# Editing an antibody Fv against a ricin B lectin domain

The target is a ricin B lectin domain-containing protein from Clavulina sp. PMI_390: MKDGSAADGNPIILSTINTSRSQAWTFTPTLLFDPDIAPFFFLTHYDTGTVADLSPDSKNVVGGNKGASPTQIWTTEVVNKSQNLYYIRNVTRDTYLSINGSPNGTNPLLSTTNKQAWEVQPNANDGQLVRIYYPLSNFLIDLAASDSRPGAAIIVNSTQSPGLNQQWKIEAAT

Starting Fv, with heavy (HC) and light (LC) chains each numbered sequentially: VH: QVQLQQSGAELMKPGASVKISCKATGYTFTDYSMAWVKQRPGHGLEWIGEIDPDNGETNYNEKFKGKATFTADTSSNTAYMQLSSLTSEDSAVYYCARMDRKDKNYDYWGQGTTLTVSS VL: DIQMTQTTSSLSASLGDRVTISCRASQDIEFKLNWYQQKPDGTVKLLIYYARFLESGVPSRFSGSGSGTDYSLTISNLEQEDIATYFCQQVKSLPSTFGGGTKLEIK

Modelled complex:
Amino acid sequence: MKDGSAADGNPIILSTINTSRSQAWTFTPTLLFDPDIAPFFFLTHYDTGTVADLSPDSKNVVGGNKGASPTQIWTTEVVNKSQNLYYIRNVTRDTYLSINGSPNGTNPLLSTTNKQAWEVQPNANDGQLVRIYYPLSNFLIDLAASDSRPGAAIIVNSTQSPGLNQQWKIEAAT
Amino acid sequence: QVQLQQSGAELMKPGASVKISCKATGYTFTDYSMAWVKQRPGHGLEWIGEIDPDNGETNYNEKFKGKATFTADTSSNTAYMQLSSLTSEDSAVYYCARMDRKDKNYDYWGQGTTLTVSS
Amino acid sequence: DIQMTQTTSSLSASLGDRVTISCRASQDIEFKLNWYQQKPDGTVKLLIYYARFLESGVPSRFSGSGSGTDYSLTISNLEQEDIATYFCQQVKSLPSTFGGGTKLEIK
């Protein structure tokens, strides 16, 4: 007898929605990922509104209040556009999103001179949101615990559903 | 209080050399680079180059290679620029400016040193 | 080399006005642009770095905007002490280069 975890309809609906291509033309996008339209951008965490920033030594990627520092502007370099593969560069430091070694579910997200490709995938149910994957894996960029405080850890973690802390908005820096 | 104090005005003859000093106080001298800038009426501001006093590393604008030589003395917290083989085109105001190496902004400037080269 | 152009060399305005000073780069400089104020006595002060960030101690009536090749400095509510020449500087690549300056005068 259960529980309403599911409210069974919800988990099933979420899973179906997350994997379905049936929503290809039902969109009301305001800011979709398109490097030709938004060449410089914030990586804004959907739920908290904080953005991807650098730690004071510029080595770690952490959450920050939007507009608080010059290290919050990112750009892409195309690796393979049809596969949504990009290098993601911090504009002010000329360093790239990366991890040390293989993804393990707790890797700190770093910004280093090592160019590492990331797979940017739109959320099928909300065209404003993306998940950013380590390629060919179910590991992605994650704001740990949805922590909205400046300095909050950003890591590479396994995919979660609904995974609100793993969803990002590409907001044009104009 | 960060302060950059430059040496005084110079009146020089063509062919001579001059050494302009920039004494830094109020911060750790080796934590920042020092930039040098030339200002003439009609030519605006020109970047001459920069020196990292921590390791002695320099970058020169190609236009000033052979003209300008930078040094830094960490025991006196003073940066120097030597200008050689002076001509009337070297007549200008010269500034030193502290440069944040990460952000590349020039957050403090010296008062300027006027150099006049005349025959 | 990246050229920086300030097409307006001189600008007259009244106290309390809002003025905008433009700066154009010969190529995309990715927000790597500083604004400086040079007072008539030669004193130079950093106002804005990375095109938009106000230096500590600079009045909030100063602001920066722009992207790519086109950037602007805006001064709202112009005050007497704002009489100066304003320079932009790109720091994207060496050699670093400055705009020609815009001299601001009060009518």
């Amino acid at each position: 007898m259960k529980d309403g975890s599911a409210a069974d309809g919800n988990p099933i609906i979420l899973s179906t929605i997350n994997t379905s291509r049936s929503q290809a033309w039902t969109f009301t996008p305001t800011l979709l990922f398109d490097p030709d339209i938004a060449p410089f951008f914030f990586l804004t965490h959907y739920d908290t509104g904080t953005v991807a920033d650098l730690s004071p030594d510029s080595k770690n990627v952490v959450g920050g209040n939007k507009g608080a520092s010059p290290t919050q502007i990112w750009t892409t370099e195309v690796v393979n556009k049809s596969q949504n593969l990009y290098y993601i560069r911090n504009v002010t430091r000329d360093t790239y999103l990366s991890i040390n070694g293989s993804p393990n579910g707790t890797n700190p997200l770093l910004s280093t001179t090592n160019k590492q490709a990331w797979e940017v995938q739109p959320n099928a149910n909300d065209g404003q949101l993306v998940r950013i994957y380590y390629p060919l894996s179910n590991f992605l960029i994650d704001l740990a615990a949805s922590d909205s405080r400046p300095g909050a850890a950003i890591i590479v973690n396994s995919t979660q559903s609904p995974g609100l802390n793993q969803q990002w908005k590409i907001e044009a820096a104009t | 209080q960060v302060q950059l104090q430059q040496s005084g005005a110079e009146l020089m003859k063509p062919g001579a050399s001059v050494k302009i000093s920039c004494k830094a106080t109020g911060y750790t001298f080796t934590d920042y680079s020092m930039a040098w800038v030339k200002q003439r009426p009609g030519h605006g501001l020109e970047w001459i180059g920069e020196i990292d006093p921590d390791n002695g590393e320099t970058n020169y604008n190609e236009k000033f290679k052979g003209k300008a030589t930078f040094t830094a003395d960490t025991s006196s917290n003073t940066a120097y620029m030597q200008l050689s083989s002076l001509t009337s085109e070297d007549s200008a105001v010269y500034y030193c400016a502290r440069m944040d190496r990460k952000d590349k902004n020039y957050d403090y400037w010296g008062q300027g040193t006027t150099l006049t080269v005349s025959s | 080399d990246i050229q920086m152009t300030q097409t307006t060399s001189s600008l007259s305005a009244s106290l309390g006005d809002r003025v905008t000073i433009s700066c154009r780069a010969s190529q995309d400089i990715e927000f790597k642009l500083n604004w400086y104020q040079q007072k008539p006595d030669g004193t130079v002060k950093l106002l804005i770095y990375y095109a938009r960030f106000l230096e500590s101690g600079v009045p909030s009536r100063f602001s920066g905007s722009g992207s790519g090749t086109d950037y602007s400095l805006t001064i709202s509510n112009l005050e007497q002490e704002d009489i100066a020449t304003y320079f932009c500087q790109q720091v994207k690549s060496l050699p670093s280069t400055f705009g020609g300056g815009t001299k601001l005068e009060i009518k």

Every structure and binding outcome here is computed, not measured.

## LC Phe31Pro/Lys32Arg/Phe53Ile

LC Phe31 packs against the target's Phe40, Ile73 and Ala173, and LC Phe53 against target Ser69 and Pro70. LC Lys32 forms a salt bridge with target Asp94 and hydrogen-bonds to the target's Val91 backbone. Predicted affinity is far lower, and no reliable pose emerges. Proline may distort CDR-L1, though the edits cannot be separated.

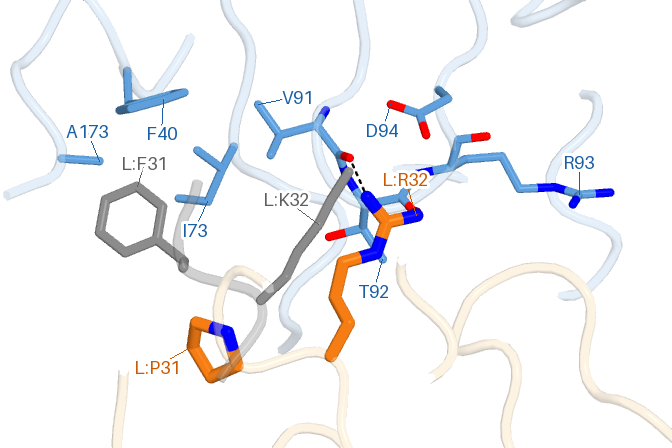
LC Phe31Pro/Lys32Arg near target Phe40, Val91 and Asp94, with old side chains gray, new ones orange and target residues blue. Here and below, any dashes link polar atoms that lie close in one sampled model; the description keeps to bonds found in a majority of the models.

## LC Phe31Arg/Tyr50Pro/Arg52Lys

LC Phe31 lies on the Phe40 patch. In CDR-L2, LC Tyr50 rests on target Pro70 and Thr92 and hydrogen-bonds to the latter's backbone, while LC Arg52 bonds to the backbone of target Thr174. The candidate has much lower predicted affinity and an uncertain placement. Losing both aromatic rings plausibly strips away nonpolar contact.

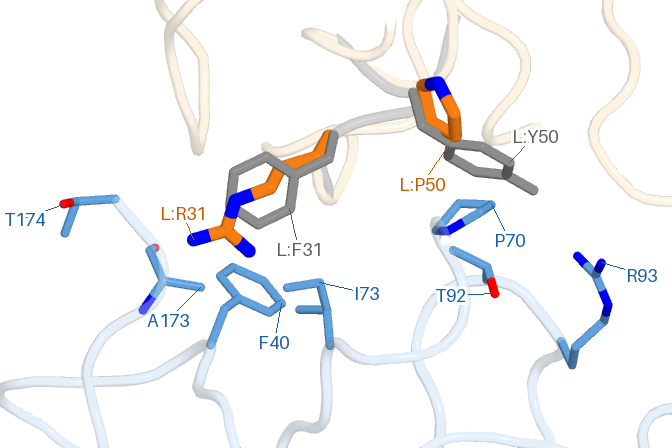
LC Phe31Arg/Tyr50Pro overlaid on the earlier pose, near target Phe40, Pro70 and Thr92.

## HC Lys102Arg/LC Glu30Asn/LC Phe53Leu

HC Lys102, in CDR-H3, grazes target Pro56, Asp57, Thr92 and Arg93. LC Glu30 touches Phe40 and Val91 and pairs with target Arg89, while LC Phe53 covers Ser69 and Pro70. Predicted affinity falls sharply, leaving no dependable pose. Neutral asparagine cannot keep the salt bridge, one possible cause.

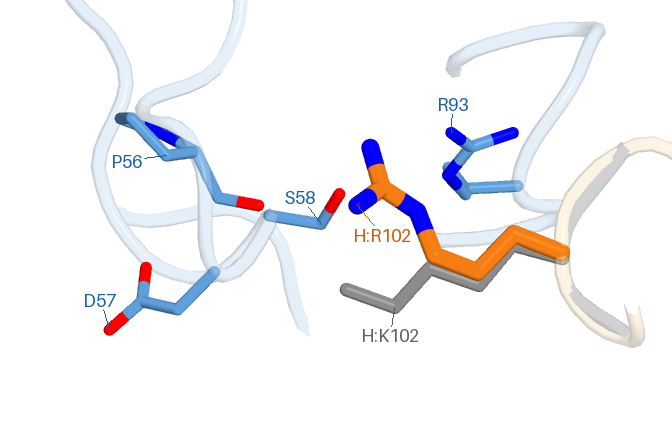
HC Lys102Arg overlaid on the earlier pose, near target Pro56, Asp57 and Arg93.

## HC Asp103Glu/LC Glu30Thr/LC Phe31His

HC Asp103 makes a salt bridge with target Arg93, and LC Glu30 and LC Phe31 share target Phe40. Again predicted affinity is far lower and the docking is unresolved. Threonine drops a charge and histidine is more polar than phenylalanine, so either could contribute.

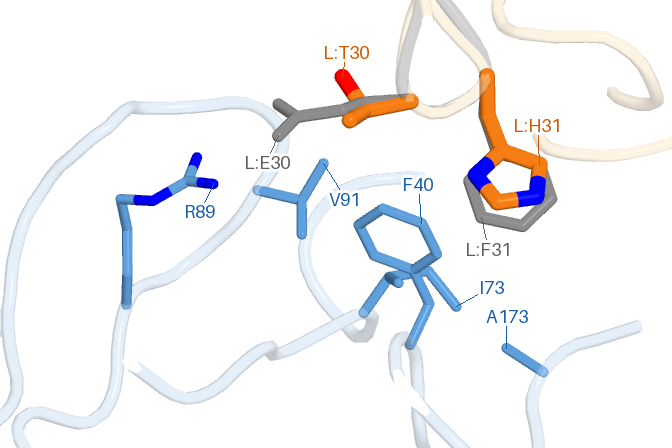
LC Glu30Thr/Phe31His overlaid on the earlier pose, near target Phe40, Ile73 and Arg89.

## HC Lys102Leu/LC Phe31Ile/LC Phe53Trp

HC Lys102 only brushes the target, whereas LC Phe31 sits on the Phe40 patch and LC Phe53 on Ser69 and Pro70. Predicted affinity is higher, and this candidate becomes the incumbent.

HC Leu102 packs on target Arg93 and hydrogen-bonds to it through its own backbone. LC Trp53 adds contact with target Ile73 and a hydrogen bond to the target's Gly67 backbone. LC Ile31 only skims Ile73 and Val91. Removing a positive charge beside Arg93 and adding an indole donor may both help.

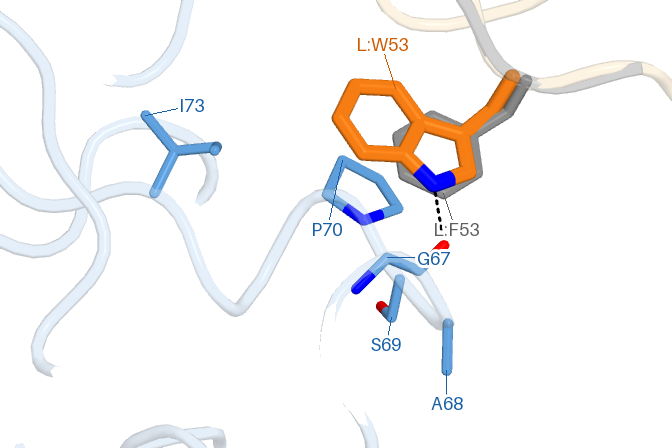
LC Phe53Trp beside target Gly67, Ser69, Pro70 and Ile73.

## LC Lys32Asn/Arg52His/Trp53Phe

LC Lys32 engages target Val91 and Asp94, while LC Arg52 and LC Trp53 bond to the backbone at Thr174 and Gly67. Predicted affinity comes out lower than the incumbent's. LC Asn32 makes no lasting contact, and LC His52 and LC Phe53 pack without hydrogen-bonding. LC Lys92 also ends up near the like-charged target Arg89. The lost polar contacts probably matter.

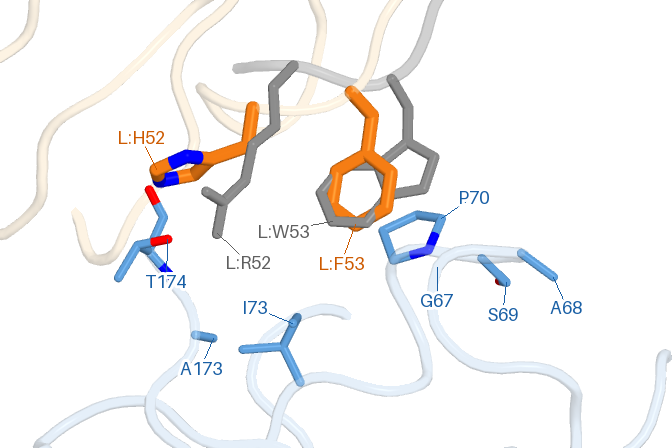
LC Arg52His/Trp53Phe near target Gly67, Pro70 and Thr174.

## HC Leu102Glu/LC Glu30Ser/LC Tyr49Arg

HC Leu102 lies against target Arg93, LC Glu30 pairs with Arg89, and framework residue LC Tyr49 touches Pro70. The result is far lower predicted affinity, with no trustworthy pose. Charges replace two packing side chains while a salt bridge partner disappears, and any of these could be responsible.

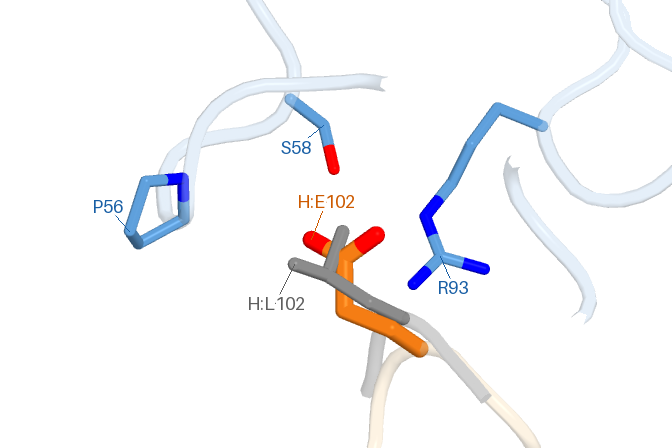
HC Leu102Glu near target Pro56, Ser58 and Arg93.

## HC Leu102Phe/HC Asp103Glu/LC Arg52Lys

HC Leu102 and HC Asp103 both hold target Arg93, and LC Arg52 bonds to Thr174. Predicted affinity is lower. HC Glu103 keeps the salt bridge and HC Phe102 still packs, but the latter's backbone hydrogen bond is gone. LC Lys52 merely grazes Ala173. LC Ile31 settles onto Ile73, apparently too little to offset the missing bonds.

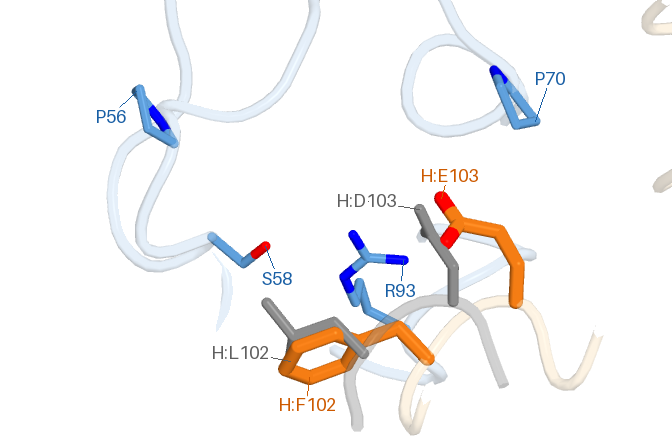
HC Leu102Phe/Asp103Glu near target Pro56, Ser58 and Arg93.

## HC Pro53Ala/HC Arg101Lys/LC Arg52Trp

Neither HC Pro53 nor HC Arg101 steadily touches the target, and LC Arg52 bonds to the Thr174 backbone. With higher predicted affinity, this candidate takes over as incumbent. LC Trp52 trades the hydrogen bond for packing on target Ala173 and Thr174, so a broad ring may suit this site. The HC replacements make no steady contact, but indirect effects remain possible.

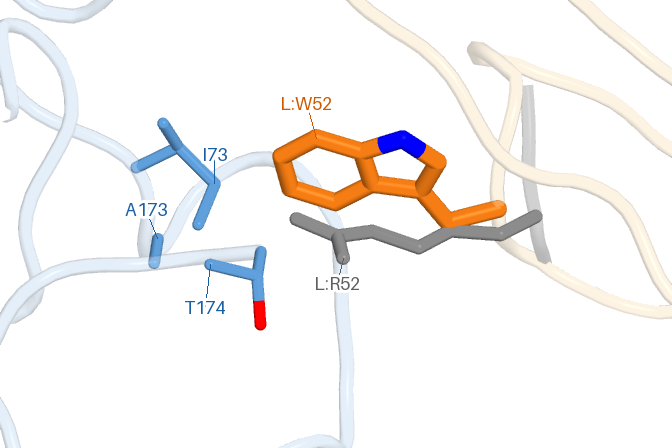
LC Arg52Trp beside target Ile73, Ala173 and Thr174.

## HC Leu102Asp/LC Glu30Tyr/LC Lys32Asn

HC Leu102 packs on target Arg93, while LC Glu30 and LC Lys32 pair with target Arg89 and Asp94. Predicted affinity is much lower, and the Fv finds no convincing position. Removing both CDR-L1 charges likely undoes their match to the target.

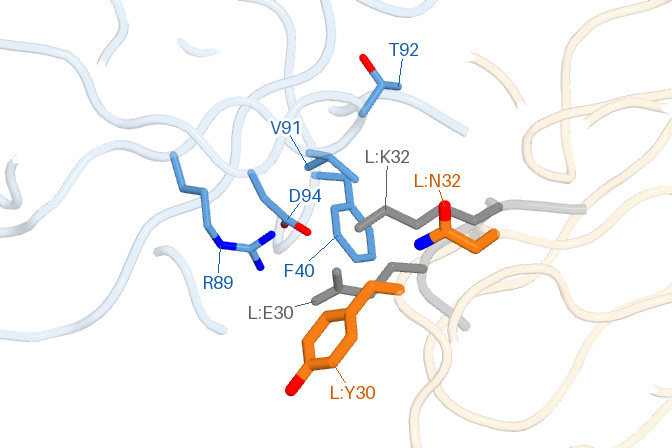
LC Glu30Tyr/Lys32Asn near target Phe40, Arg89 and Asp94.

## HC Tyr106Leu/LC Glu55Gln/LC Val91Ile

These residues, in CDR-H3, CDR-L2 and CDR-L3 respectively, have no steady contact with the target. Predicted affinity rises, making this the new incumbent. The replacements also stay clear of the target, so contacts do not explain the gain.

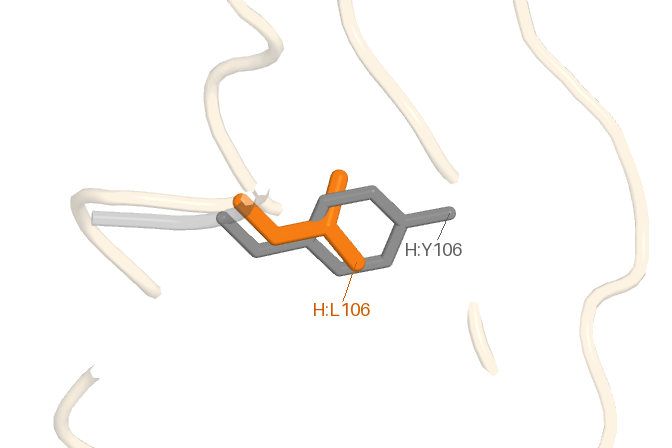
HC Tyr106Leu, with no target residue close enough to draw.

## LC Glu30Tyr/Lys32Tyr/Trp53Tyr

LC Glu30 and LC Lys32 supply salt bridges, and LC Trp53 reaches target Gly67, Ser69, Pro70 and Ile73. The tyrosines give far lower predicted affinity and no settled pose. Their hydroxyls can hydrogen-bond but presumably cannot stand in for paired charges.

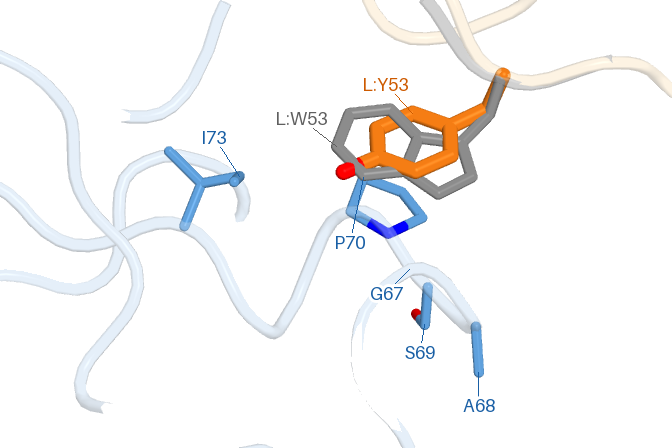
LC Trp53Tyr overlaid on the earlier pose, near target Gly67, Pro70 and Ile73.

## LC Glu30Phe/Lys32Trp/Trp53Asn

The same residues change, with partners including target Arg89, Asp94 and Pro70. Predicted affinity drops steeply, and the binding mode is undetermined. Bulky rings probably fit the charged patch poorly, while asparagine offers Pro70 little surface.

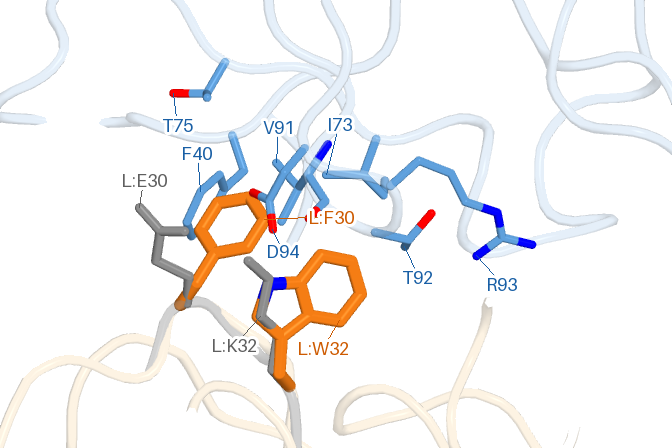
LC Glu30Phe/Lys32Trp overlaid on the earlier pose, near target Phe40, Val91 and Asp94.

## LC Lys32Arg/Tyr49His/Tyr50Phe

LC Lys32 contacts target Val91 and Asp94, both tyrosines touch Pro70, and LC Tyr50 also bonds to Thr92. This candidate's predicted affinity is lower. LC Arg32 preserves the salt bridge and hydrogen bond but packs on Thr92 instead of Val91. LC His49 and LC Phe50 keep their packing. The Thr92 hydrogen bond vanishes with the hydroxyl, a plausible cost.

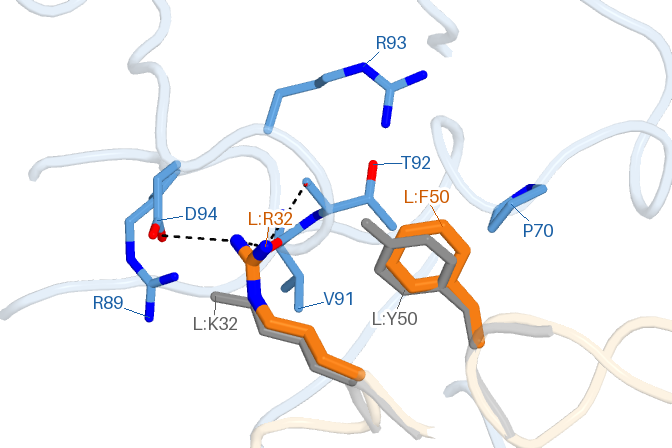
LC Lys32Arg/Tyr50Phe near target Pro70, Thr92 and Asp94.

## LC Glu30Ile/Tyr49Met/Tyr50Asp

LC Glu30 pairs with target Arg89, and LC Tyr49 and LC Tyr50 lie on Pro70. Far lower predicted affinity follows, without a credible pose. Losing the salt bridge and both rings may weaken two regions at once.

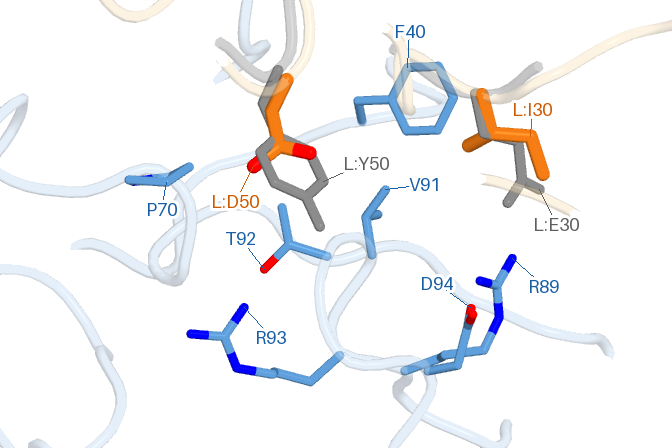
LC Glu30Ile/Tyr50Asp near target Pro70, Arg89 and Thr92.

## LC Glu30Asp/Ile31Phe/Tyr50Ala

LC Glu30 reaches target Arg89, LC Ile31 now packs on Phe40, Ile73 and Val91, and LC Tyr50 spans Pro70 and Thr92. Predicted affinity is far lower and the placement unreliable. Aspartate may be too short despite its charge, or the missing tyrosine may dominate.

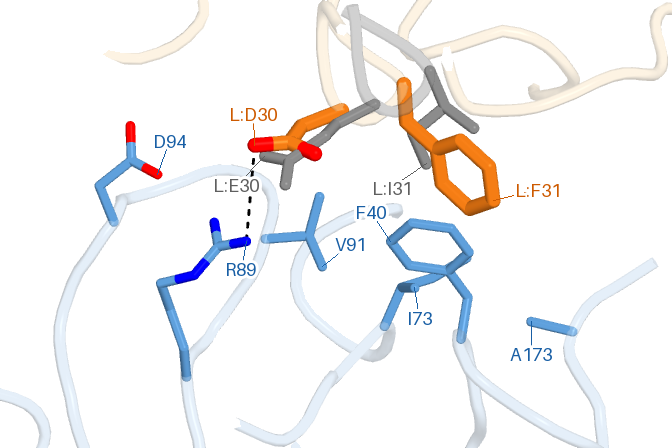
LC Glu30Asp/Ile31Phe near target Phe40, Ile73 and Arg89.

## HC Ala53Leu/LC Leu33Val/LC Trp53Asp

HC Ala53 and LC Leu33 make no steady target contact, while LC Trp53 bonds to Gly67 and covers Ser69, Pro70 and Ile73. Predicted affinity is much lower. LC Asp53 retains only Pro70, and the other replacements remain out of contact. The lost indole is the likeliest cause, though it is not tested alone.

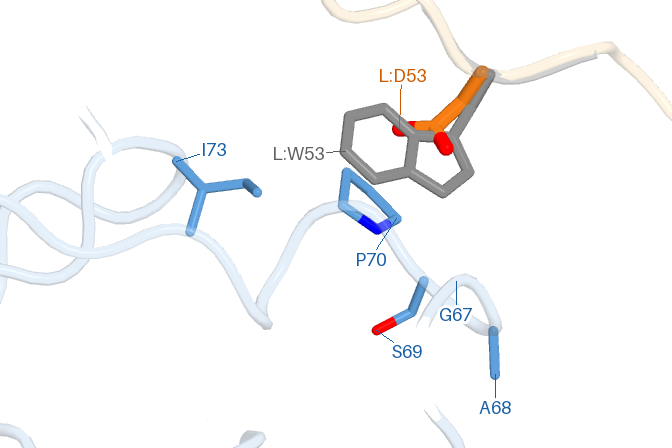
LC Trp53Asp near target Gly67, Ser69, Pro70 and Ile73.

## The resulting design

The best design is the last incumbent, carrying HC Pro53Ala/Arg101Lys/Lys102Leu/Tyr106Leu and LC Phe31Ile/Arg52Trp/Phe53Trp/Glu55Gln/Val91Ile. Its modelled interface is confident, and its predicted affinity is far higher than the starting Fv's.

Final sequence: VH: QVQLQQSGAELMKPGASVKISCKATGYTFTDYSMAWVKQRPGHGLEWIGEIDADNGETNYNEKFKGKATFTADTSSNTAYMQLSSLTSEDSAVYYCARMDKLDKNLDYWGQGTTLTVSS VL: DIQMTQTTSSLSASLGDRVTISCRASQDIEIKLNWYQQKPDGTVKLLIYYAWWLQSGVPSRFSGSGSGTDYSLTISNLEQEDIATYFCQQIKSLPSTFGGGTKLEIK

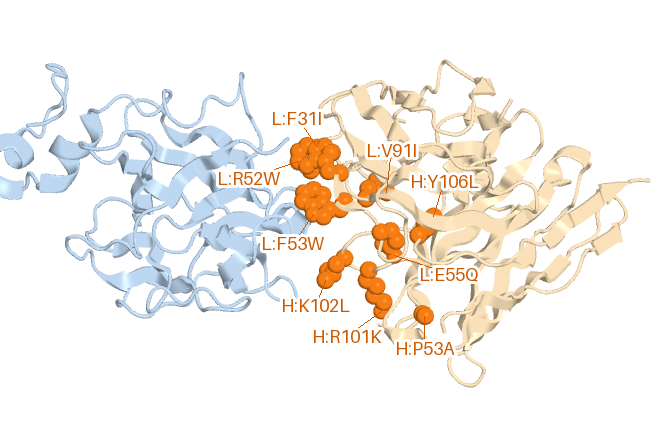
The final complex, with the target pale blue, the binder pale orange and side chains that differ from the start as orange spheres.

## What this target wants

Edits always came in groups, so individual preferences are inferred. The predictions favor an aromatic CDR-L2 face: LC Tyr49 and LC Tyr50 on target Pro70, the LC Tyr50 hydroxyl at Thr92, LC Trp52 on Ile73, Ala173 and Thr174, and LC Trp53 bonding to Gly67.

In CDR-L1 they favor LC Glu30 opposite target Arg89 and LC Lys32 opposite Asp94, although each also lies near a like charge. Between them, nonpolar LC Ile31 meets Phe40, Ile73 and Val91. At target Arg93, they favor HC Leu102 for packing and acidic HC Asp103 for the salt bridge.

The predictions argue against replacing LC Glu30, LC Lys32 or LC Tyr50, since every candidate that does so scores lower, even when charge or ring is preserved. They also disfavor shrinking LC Trp53, placing polar residues or proline at LC 31, and putting a charge at HC 102.